# Nanobody recognition of a DUF503 protein

The target was a DUF503 domain-containing protein from Planctomycetota, possibly a single domain of it. Its binding site was a largely helical face that mixed polar side chains with hydrophobic patches.

Target sequence: MNLEFYKSNDTVIGIVNIRLVIRSANTLKDKRRIIKSLKDRIKNNFNVSIAETGSLDHCQYSQIGIAMVGNDNRYVNSVLSNLINLIRCANSVELVDYKLEFV

Starting nanobody: QVQLVESGGGMVQPGGSLRLSCAASGFTFSLFNMSWVRRAPGKGPEWVSTIGSLNGNTYYADSVKGRFTISRDNAKNTLYLQMNSLKPEDTALYYCARENFYPRSEITFDYWGQGTQVTVSS

Co-folded model of the target and the binder:
């Protein structure tokens, strides 16, 4: 059953900042491989912009920034919530915290 | 086996209140955004309300804003809809619906229950 949703004409931007621990990484190369795999999985399943924004040289920590453009706060919140839950269920990383904001 | 079972519907006078419940099973309830959708006689489905999985953010259709309150109890795998100040136009079959985890260009639902009937008449 598909529902029609009435959308605003205004541009909405959602931003998520995420902090991760990668316990299985023993080297920076290990961490970068794990983070790349996670980023690729997210890009393949969600229409977002994503980058590692902190702890770039730490072998077990990472900060990830994500941004999504849409025309409806409910829709953007839905997508970003599912994205966070995908990360929460991933075996390769541990979610420390996140902050979801609308600009 | 995803299952959603609605209950709490009934007949009520205008201005009355009802509380709908939806028991969820067969999936990790806390990971999913959940919605109430209603279908009035002879009409297509109408989205009523959504509650997010992450922050508990709530969203309402204009026709129910201020009168209905959506909530969830993740420990009990249950979604609720508190309906106050009911009007005859709220008469409908109310469905509990689970949002698709991977939306494409719009929110869609992959599972919903049998519905619970709400009838508002004097």
């Amino acid at each position: 059953m598909n529902l029609e949703f009435y959308k605003s004409n205004d541009t909405v931007i959602g931003i998520v900042n995420i902090r991760l621990v990668i316990r299985s990484a023993n080297t920076l190369k290990d961490k970068r491989r794990i983070i790349k795999s996670l980023k690729d999985r997210i890009k393949n399943n969600f229409n977002v912009s994503i980058a590692e924004t902190g702890s770039l040289d730490h072998c077990q920590y990472s900060q990830i920034g994500i941004a999504m453009v849409g025309n409806d706060n409910r829709y953007v919140n839905s997508v970003l919530s599912n994205l966070i839950n995908l990360i929460r269920c991933a075996n390769s990383v541990e979610l420390v915290d996140y902050k979801l904001e609308f600009v | 086996q995803v299952q959603l079972v609605e209950s709490g519907g009934g007949m009520v006078q205008p201005g009355g209140s009802l509380r709908l419940s939806c028991a969820a099973s067969g999936f990790t309830f806390s990971l999913f955004n959940m919605s109430w959708v209603r279908r009035a006689p002879g009409k297509g489905p109408e989205w009523v309300s959504t509650i997010g999985s992450l922050n508990g953010n709530t969203y309402y259709a204009d026709s129910v804003k201020g009168r209905f309150t959506i909530s969830r109890d993740n420990a009990k795998n249950t979604l609720y809809l508190q309906m106050n100040s009911l009007k005859p136009e709220d008469t409908a079959l109310y469905y509990c619906a689970r949002e698709n985890f991977y939306p494409r260009s719009e929110i869609t639902f992959d599972y919903w229950g049998q519905g619970t009937q709400v009838t508002v008449s004097s």

All structures and binding outcomes here were computed, not measured. Residues are numbered sequentially along each chain, not by an antibody scheme. Each variant was made by mutating the running best, initially the starting nanobody.

## 1. Position 55

The mutation N to W at position 55 replaced a CDR2 residue that hydrogen-bonded to target Y98. In predicted binding, the variant fell far short of the running best. No reliable binding mode emerged; the bulky indole may not have fitted where the small amide had.

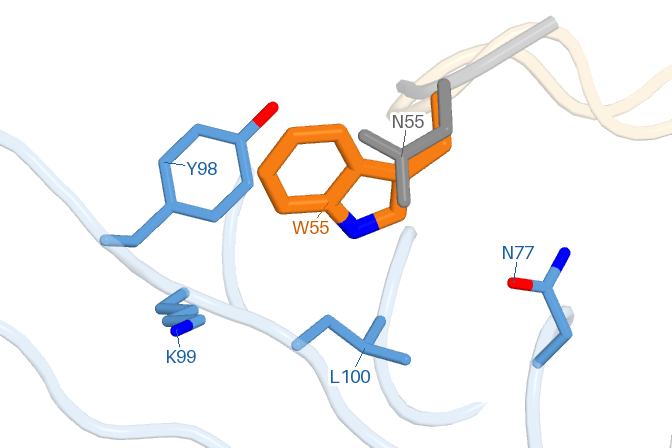
N (gray) to W (orange) at position 55, overlaid on the earlier pose beside target N77 and Y98 (blue). Here and below, any dashes link polar atoms that lie close in one sampled model; some don't hold up in repeat predictions, and the text doesn't count them.

## 2. Positions 31 and 54

This variant combined L to N at position 31 with L to M at position 54. Binder L31, in CDR1, had contacted target N85 and C89, while L54, in CDR2, lay against target S81, I84 and Y98. The pair greatly weakened the modelled association. The complex became uncertain, perhaps through lost leucine packing, but neither mutation was isolated.

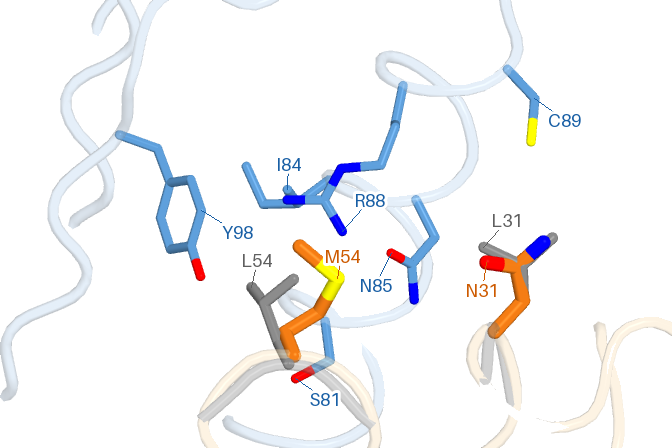
L to N at position 31 and L to M at position 54, overlaid on the earlier pose near target I84, N85, C89 and Y98.

## 3. Positions 59 and 109

Y to R at position 59 accompanied F to V at position 109. The tyrosine had touched target R74 and N77, the phenylalanine target L3 and F5. The predicted outcome was a steep decline, with no dependable placement of the binder. Repulsion from target R74 and lost aromatic packing were both plausible causes.

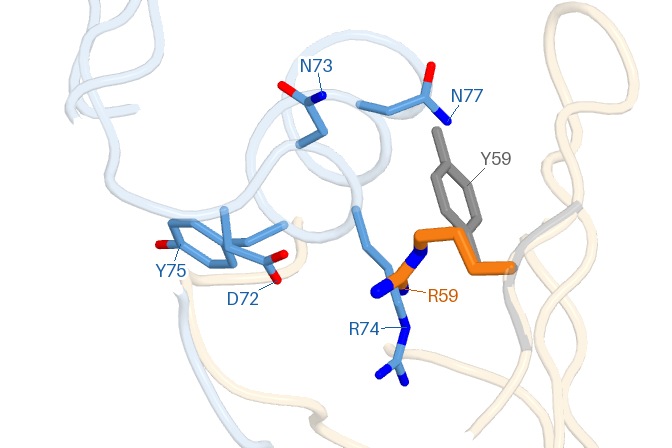
Y to R at position 59, overlaid on the earlier pose near target R74 and N77.

## 4. Positions 50 and 59

T to E at position 50 was paired with Y to Q at position 59. The threonine had hydrogen-bonded to target R74, and the tyrosine had rested against target R74 and N77. The variant outperformed the running best in predicted binding and replaced it.

Binder E50 formed a salt bridge with target R74, while Q59 touched only that arginine. Hydrogen bonds from binder N33 to the target S78 backbone and from binder N57 to target N77 disappeared. Charge pairing probably outweighed these losses, although this variant alone could not separate the mutations.

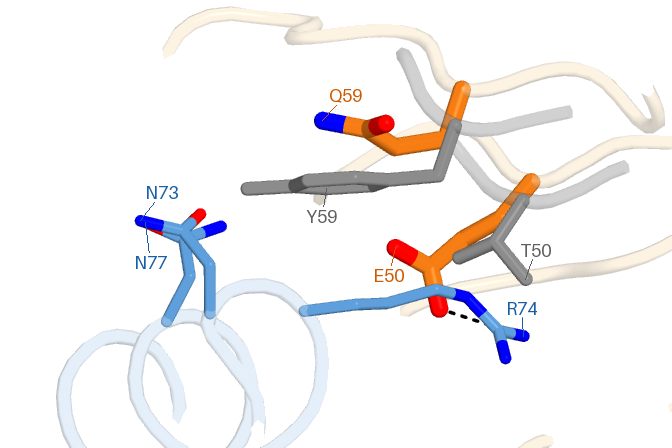
T to E at position 50 and Y to Q at position 59, near target R74 and N77.

## 5. Position 102

Y to N at position 102 removed a CDR3 ring seated against target N45, F46 and L86. Relative to the running best, it greatly weakened the predicted association. The interface was left unresolved; asparagine was probably too small and polar for this largely hydrophobic patch.

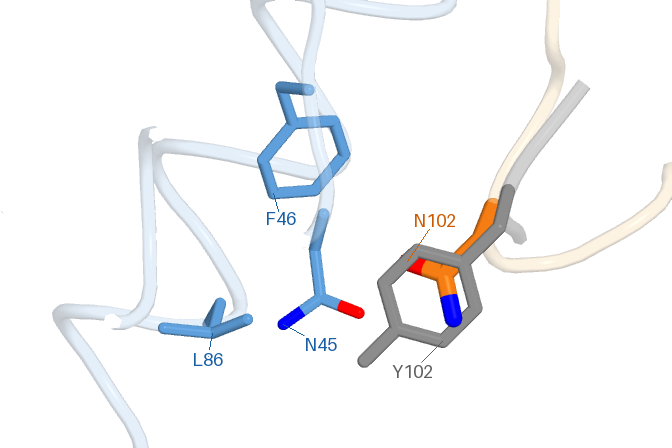
Y to N at position 102, overlaid on the earlier pose near target N45, F46 and L86.

## 6. Position 102

Y to W at position 102 enlarged the ring that met target N45, F46 and L86. The computed outcome was a sharp decline, without a trustworthy complex. Aromatic character alone seemed insufficient, suggesting that tyrosine's size and shape mattered.

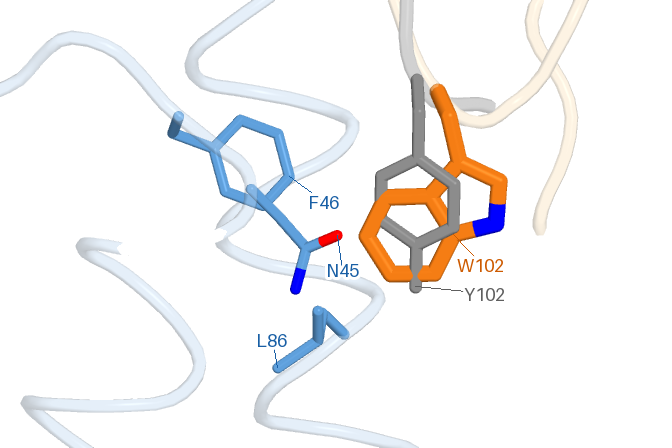
Y to W at position 102, near target N45, F46 and L86.

## 7. Position 59

Q to Y at position 59 restored the starting residue where glutamine had touched target R74. The variant surpassed the running best in predicted binding and was carried forward.

The tyrosine lay against target R74 and N77 and hydrogen-bonded to the latter, its ring probably offering a broader packing surface. Binder N33 shifted its hydrogen bonding to target N82 and the S78 backbone. Since this design differed from the start only at position 50, it also isolated the glutamate's predicted benefit.

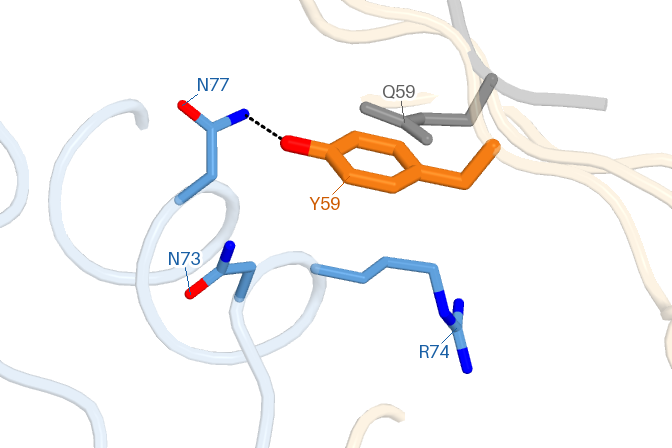
Q to Y at position 59, near target N73, R74 and N77.

## 8. Position 50

E to P at position 50 replaced the glutamate that paired with target R74 and by now also hydrogen-bonded to target S78. This severely weakened the modelled association and left the binder's orientation uncertain. Proline could supply neither interaction and may also have distorted the backbone.

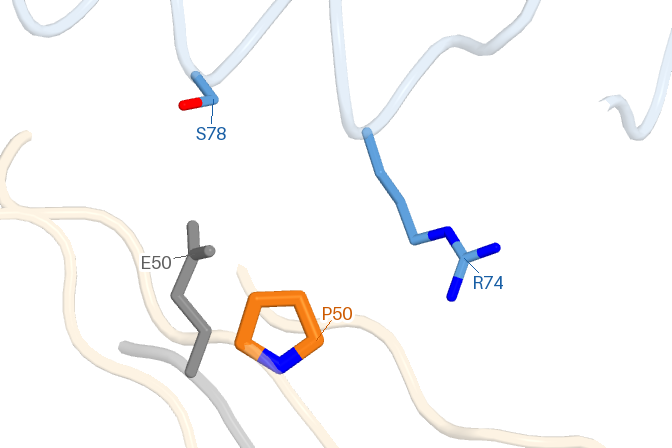
E to P at position 50, near target R74 and S78.

## 9. Position 101

F to L at position 101 altered a CDR3 residue that covered target N82, N85 and L86, its backbone hydrogen-bonding to N82. The result was a large predicted decline, with no convincing arrangement of the chains. Although hydrophobic, leucine presumably could not reproduce the ring's broad, flat contact.

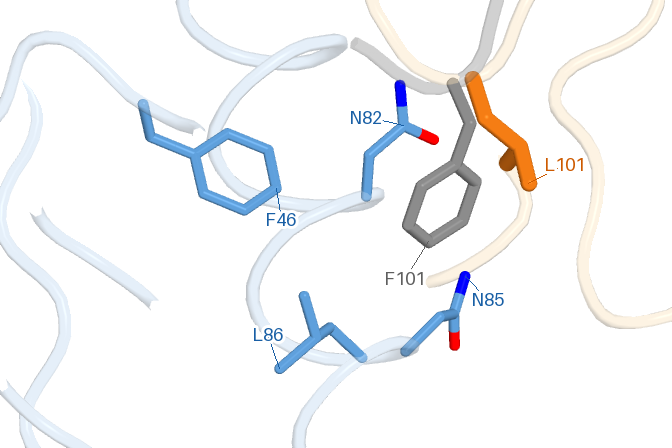
F to L at position 101, near target N82, N85 and L86.

## 10. Position 54

L to S at position 54 shortened the side chain lying against target S81, I84 and Y98. In predicted binding, the variant greatly underperformed the running best.

Serine kept contact with target S81 and Y98 and gained hydrogen bonds to both, but no longer reached I84. Target N77 hydrogen-bonded to binder N55 instead of Y59. The added polar contacts apparently could not repay the lost hydrophobic burial.

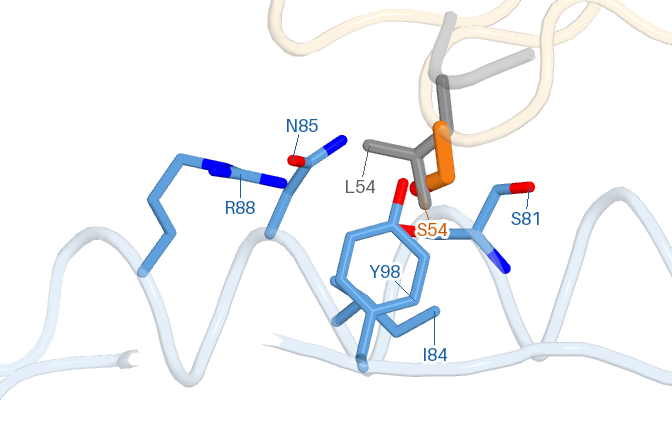
L to S at position 54, near target S81, I84 and Y98.

## 11. Position 99

E to Y at position 99 replaced a CDR3 carboxylate that hydrogen-bonded to target S78. The mutation greatly weakened the computed association. No credible interface remained, possibly because the rigid ring crowded the target helix.

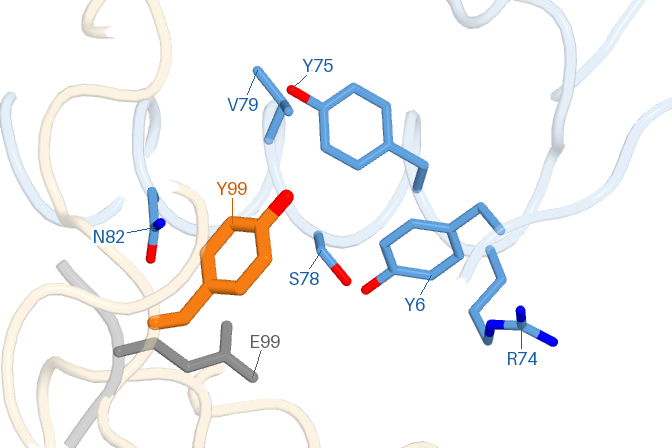
E to Y at position 99, near target Y75, S78 and V79.

## 12. Position 103

P to K at position 103 changed the CDR3 residue resting on target Y75. The predicted outcome was a steep decline, and the binder could not be placed reliably. Proline may have both complemented the aromatic ring and braced the loop, roles ill suited to flexible, charged lysine.

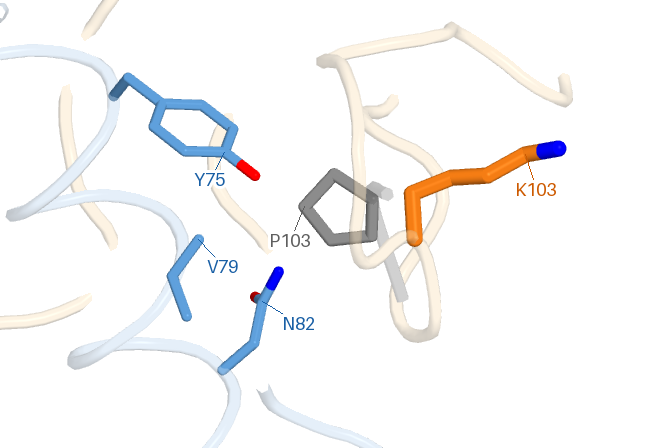
P to K at position 103, near target Y75, V79 and N82.

## 13. Positions 53 and 59

S to H at position 53 came with Y to E at position 59. The serine had hydrogen-bonded to target N85, and the tyrosine had engaged target R74 and N77. The variant trailed the running best by far in predicted binding. Its geometry was uncertain; crowding by histidine, loss of the tyrosine ring, or both could have been responsible.

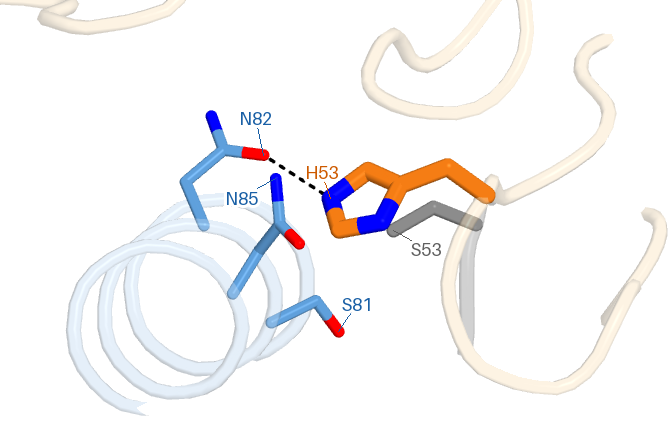
S to H at position 53, near target S81, N82 and N85.

## 14. Position 31

L to Q at position 31 replaced a leucine that touched target N85 and C89 and hydrogen-bonded to N85 through its backbone. Relative to the running best, this weakened the predicted association. Glutamine retained the same contacts, so they did not explain the decline.

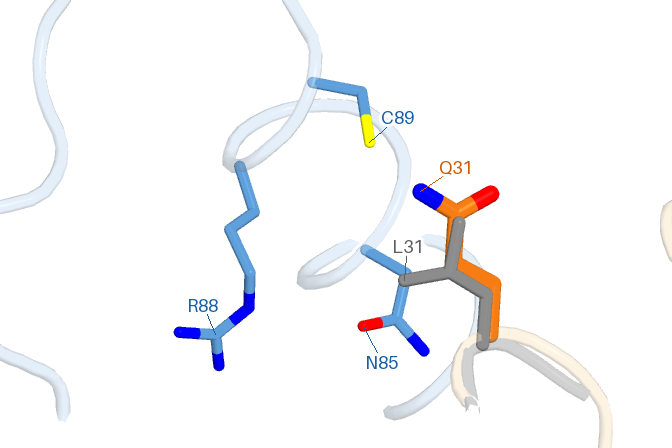
L to Q at position 31, near target N85, R88 and C89.

## 15. Position 53

S to D at position 53 put a charge where a hydroxyl had hydrogen-bonded to target N85. The modelled outcome was a large decline, with no well-defined complex. The position may have had too little room, or too little water, for a carboxylate.

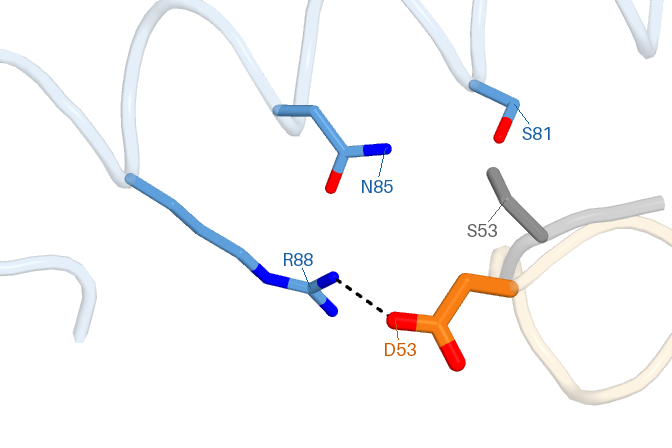
S to D at position 53, near target S81, N85 and R88.

## 16. Positions 33 and 101

N to Y at position 33 was combined with F to S at position 101. The asparagine had hydrogen-bonded to target S78 and N82, and the phenylalanine had covered target N82, N85 and L86. Predicted binding fell far below that of the running best, with no clear docking geometry. Losing the ring at position 101 might have sufficed, as variant 9 suggested, so the effect at position 33 remained unknown.

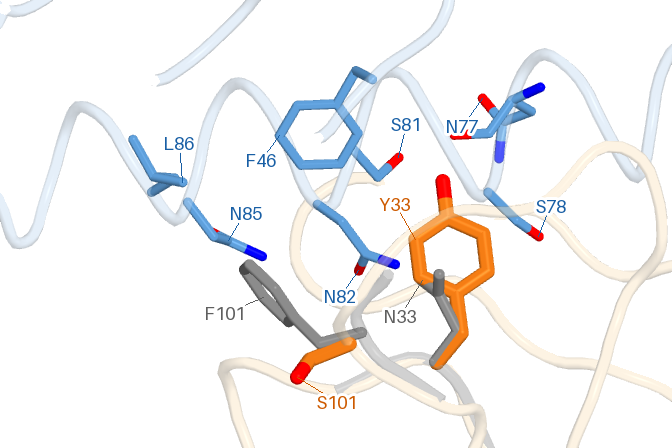
N to Y at position 33 and F to S at position 101, overlaid on the earlier pose near target S78, N82 and L86.

## 17. Position 52

G to I at position 52 added a side chain to a CDR2 residue that had no persistent contact with the target. It strengthened the predicted association, and the variant became the running best.

Isoleucine settled against target N77 and S78, and the backbone of binder L54 gained a hydrogen bond to target S81. Binder N33 and Y59 gave up packing against target S78 and N77, respectively. The branched side chain probably filled space that glycine had left empty.

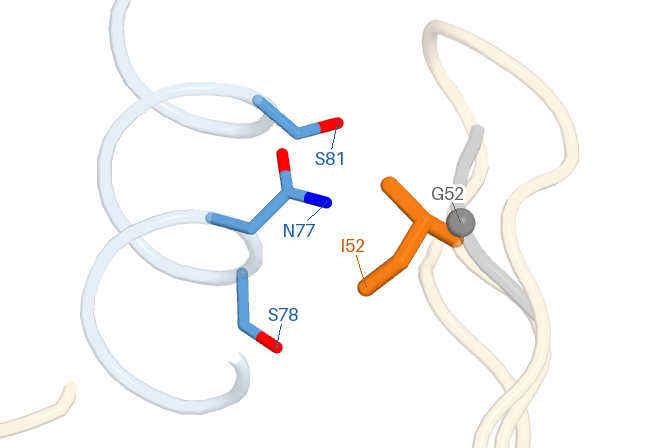
G to I at position 52, near target N77, S78 and S81.

## 18. Positions 31 and 52

L to S at position 31 accompanied I to H at position 52. The leucine had contacted target N85 and C89, the isoleucine target N77 and S78. The predicted outcome was a sharp decline.

Serine lost contact with target C89, while histidine kept isoleucine's partners and also reached target R74. Target S78 exchanged its hydrogen bond to binder E50 for bonds to N33 and E99. Reduced hydrophobic packing or a disturbed polar network could have contributed, but the mutations were not separated.

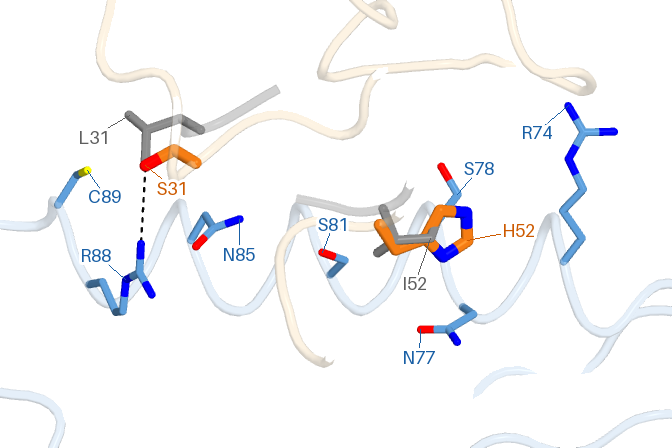
L to S at position 31 and I to H at position 52, near target R74, S78, N85 and C89.

## 19. Position 102

Y to G at position 102 removed the side chain contacting target N45, F46 and L86. In computed binding, the variant greatly underperformed the running best.

Glycine made no lasting contact. Binder F101 lost its backbone hydrogen bond to target N82, and binder P103 left target Y75. Binder L31 traded target C89 for R88, and binder L54 gained contacts with target Y98 and L100. These widespread shifts suggested that the tyrosine had anchored CDR3.

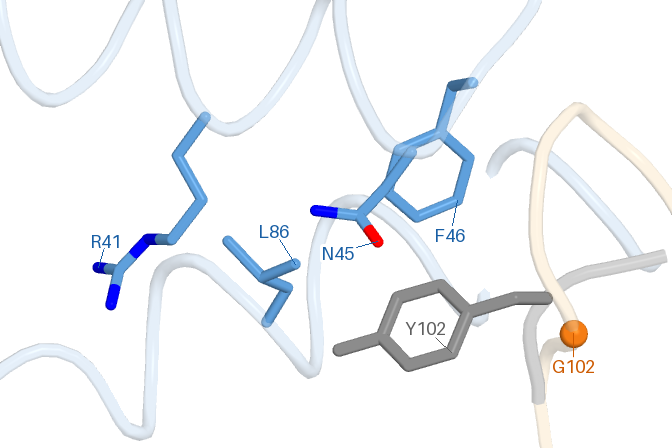
Y to G at position 102, near target N45, F46 and L86.

## What the target favored

The best design overall was variant 17, carrying T to E at position 50 and G to I at position 52. Its predicted binding was far better than that of the start, and its interface was modelled with confidence.

Final nanobody: QVQLVESGGGMVQPGGSLRLSCAASGFTFSLFNMSWVRRAPGKGPEWVSEIISLNGNTYYADSVKGRFTISRDNAKNTLYLQMNSLKPEDTALYYCARENFYPRSEITFDYWGQGTQVTVSS

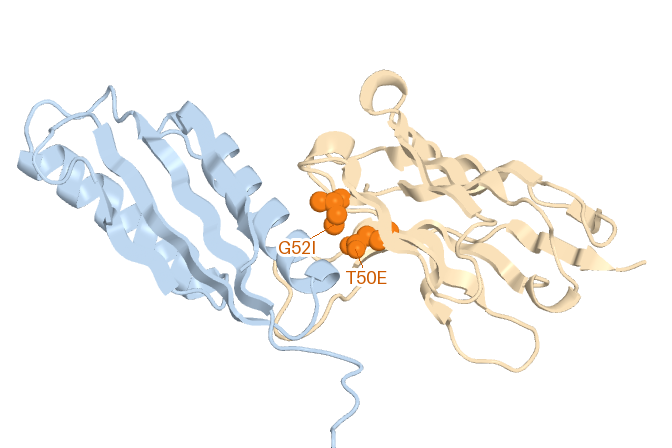
The final complex, with the target pale blue, the binder pale orange and side chains that differ from the start as orange spheres.

In CDR2, the predictions favored an acidic side chain at position 50 to pair with target R74, a branched hydrophobic one at 52 against target N77 and S78, and a small, neutral serine at 53 for target N85. They also preferred leucine at 54, reaching target I84, and tyrosine at 59, which in the final design lay against target R74 and hydrogen-bonded to target N73 and N77.

In CDR3, they favored F101 and Y102 over the patch around target L86, with P103 against target Y75. In CDR1, leucine was preferred at position 31 beside target N85 and C89, while binder N33 supplied hydrogen bonds but was never mutated alone.

The predictions argued against resizing the rings at 101 and 102, making the leucines at 31 and 54 polar, placing proline at 50, adding charge at 53 or 103, and introducing bulky aromatics at 55 or 99. Extra hydrogen bonds did not by themselves improve predicted binding, which appeared to depend more on matching the charge and shape of each part of the site.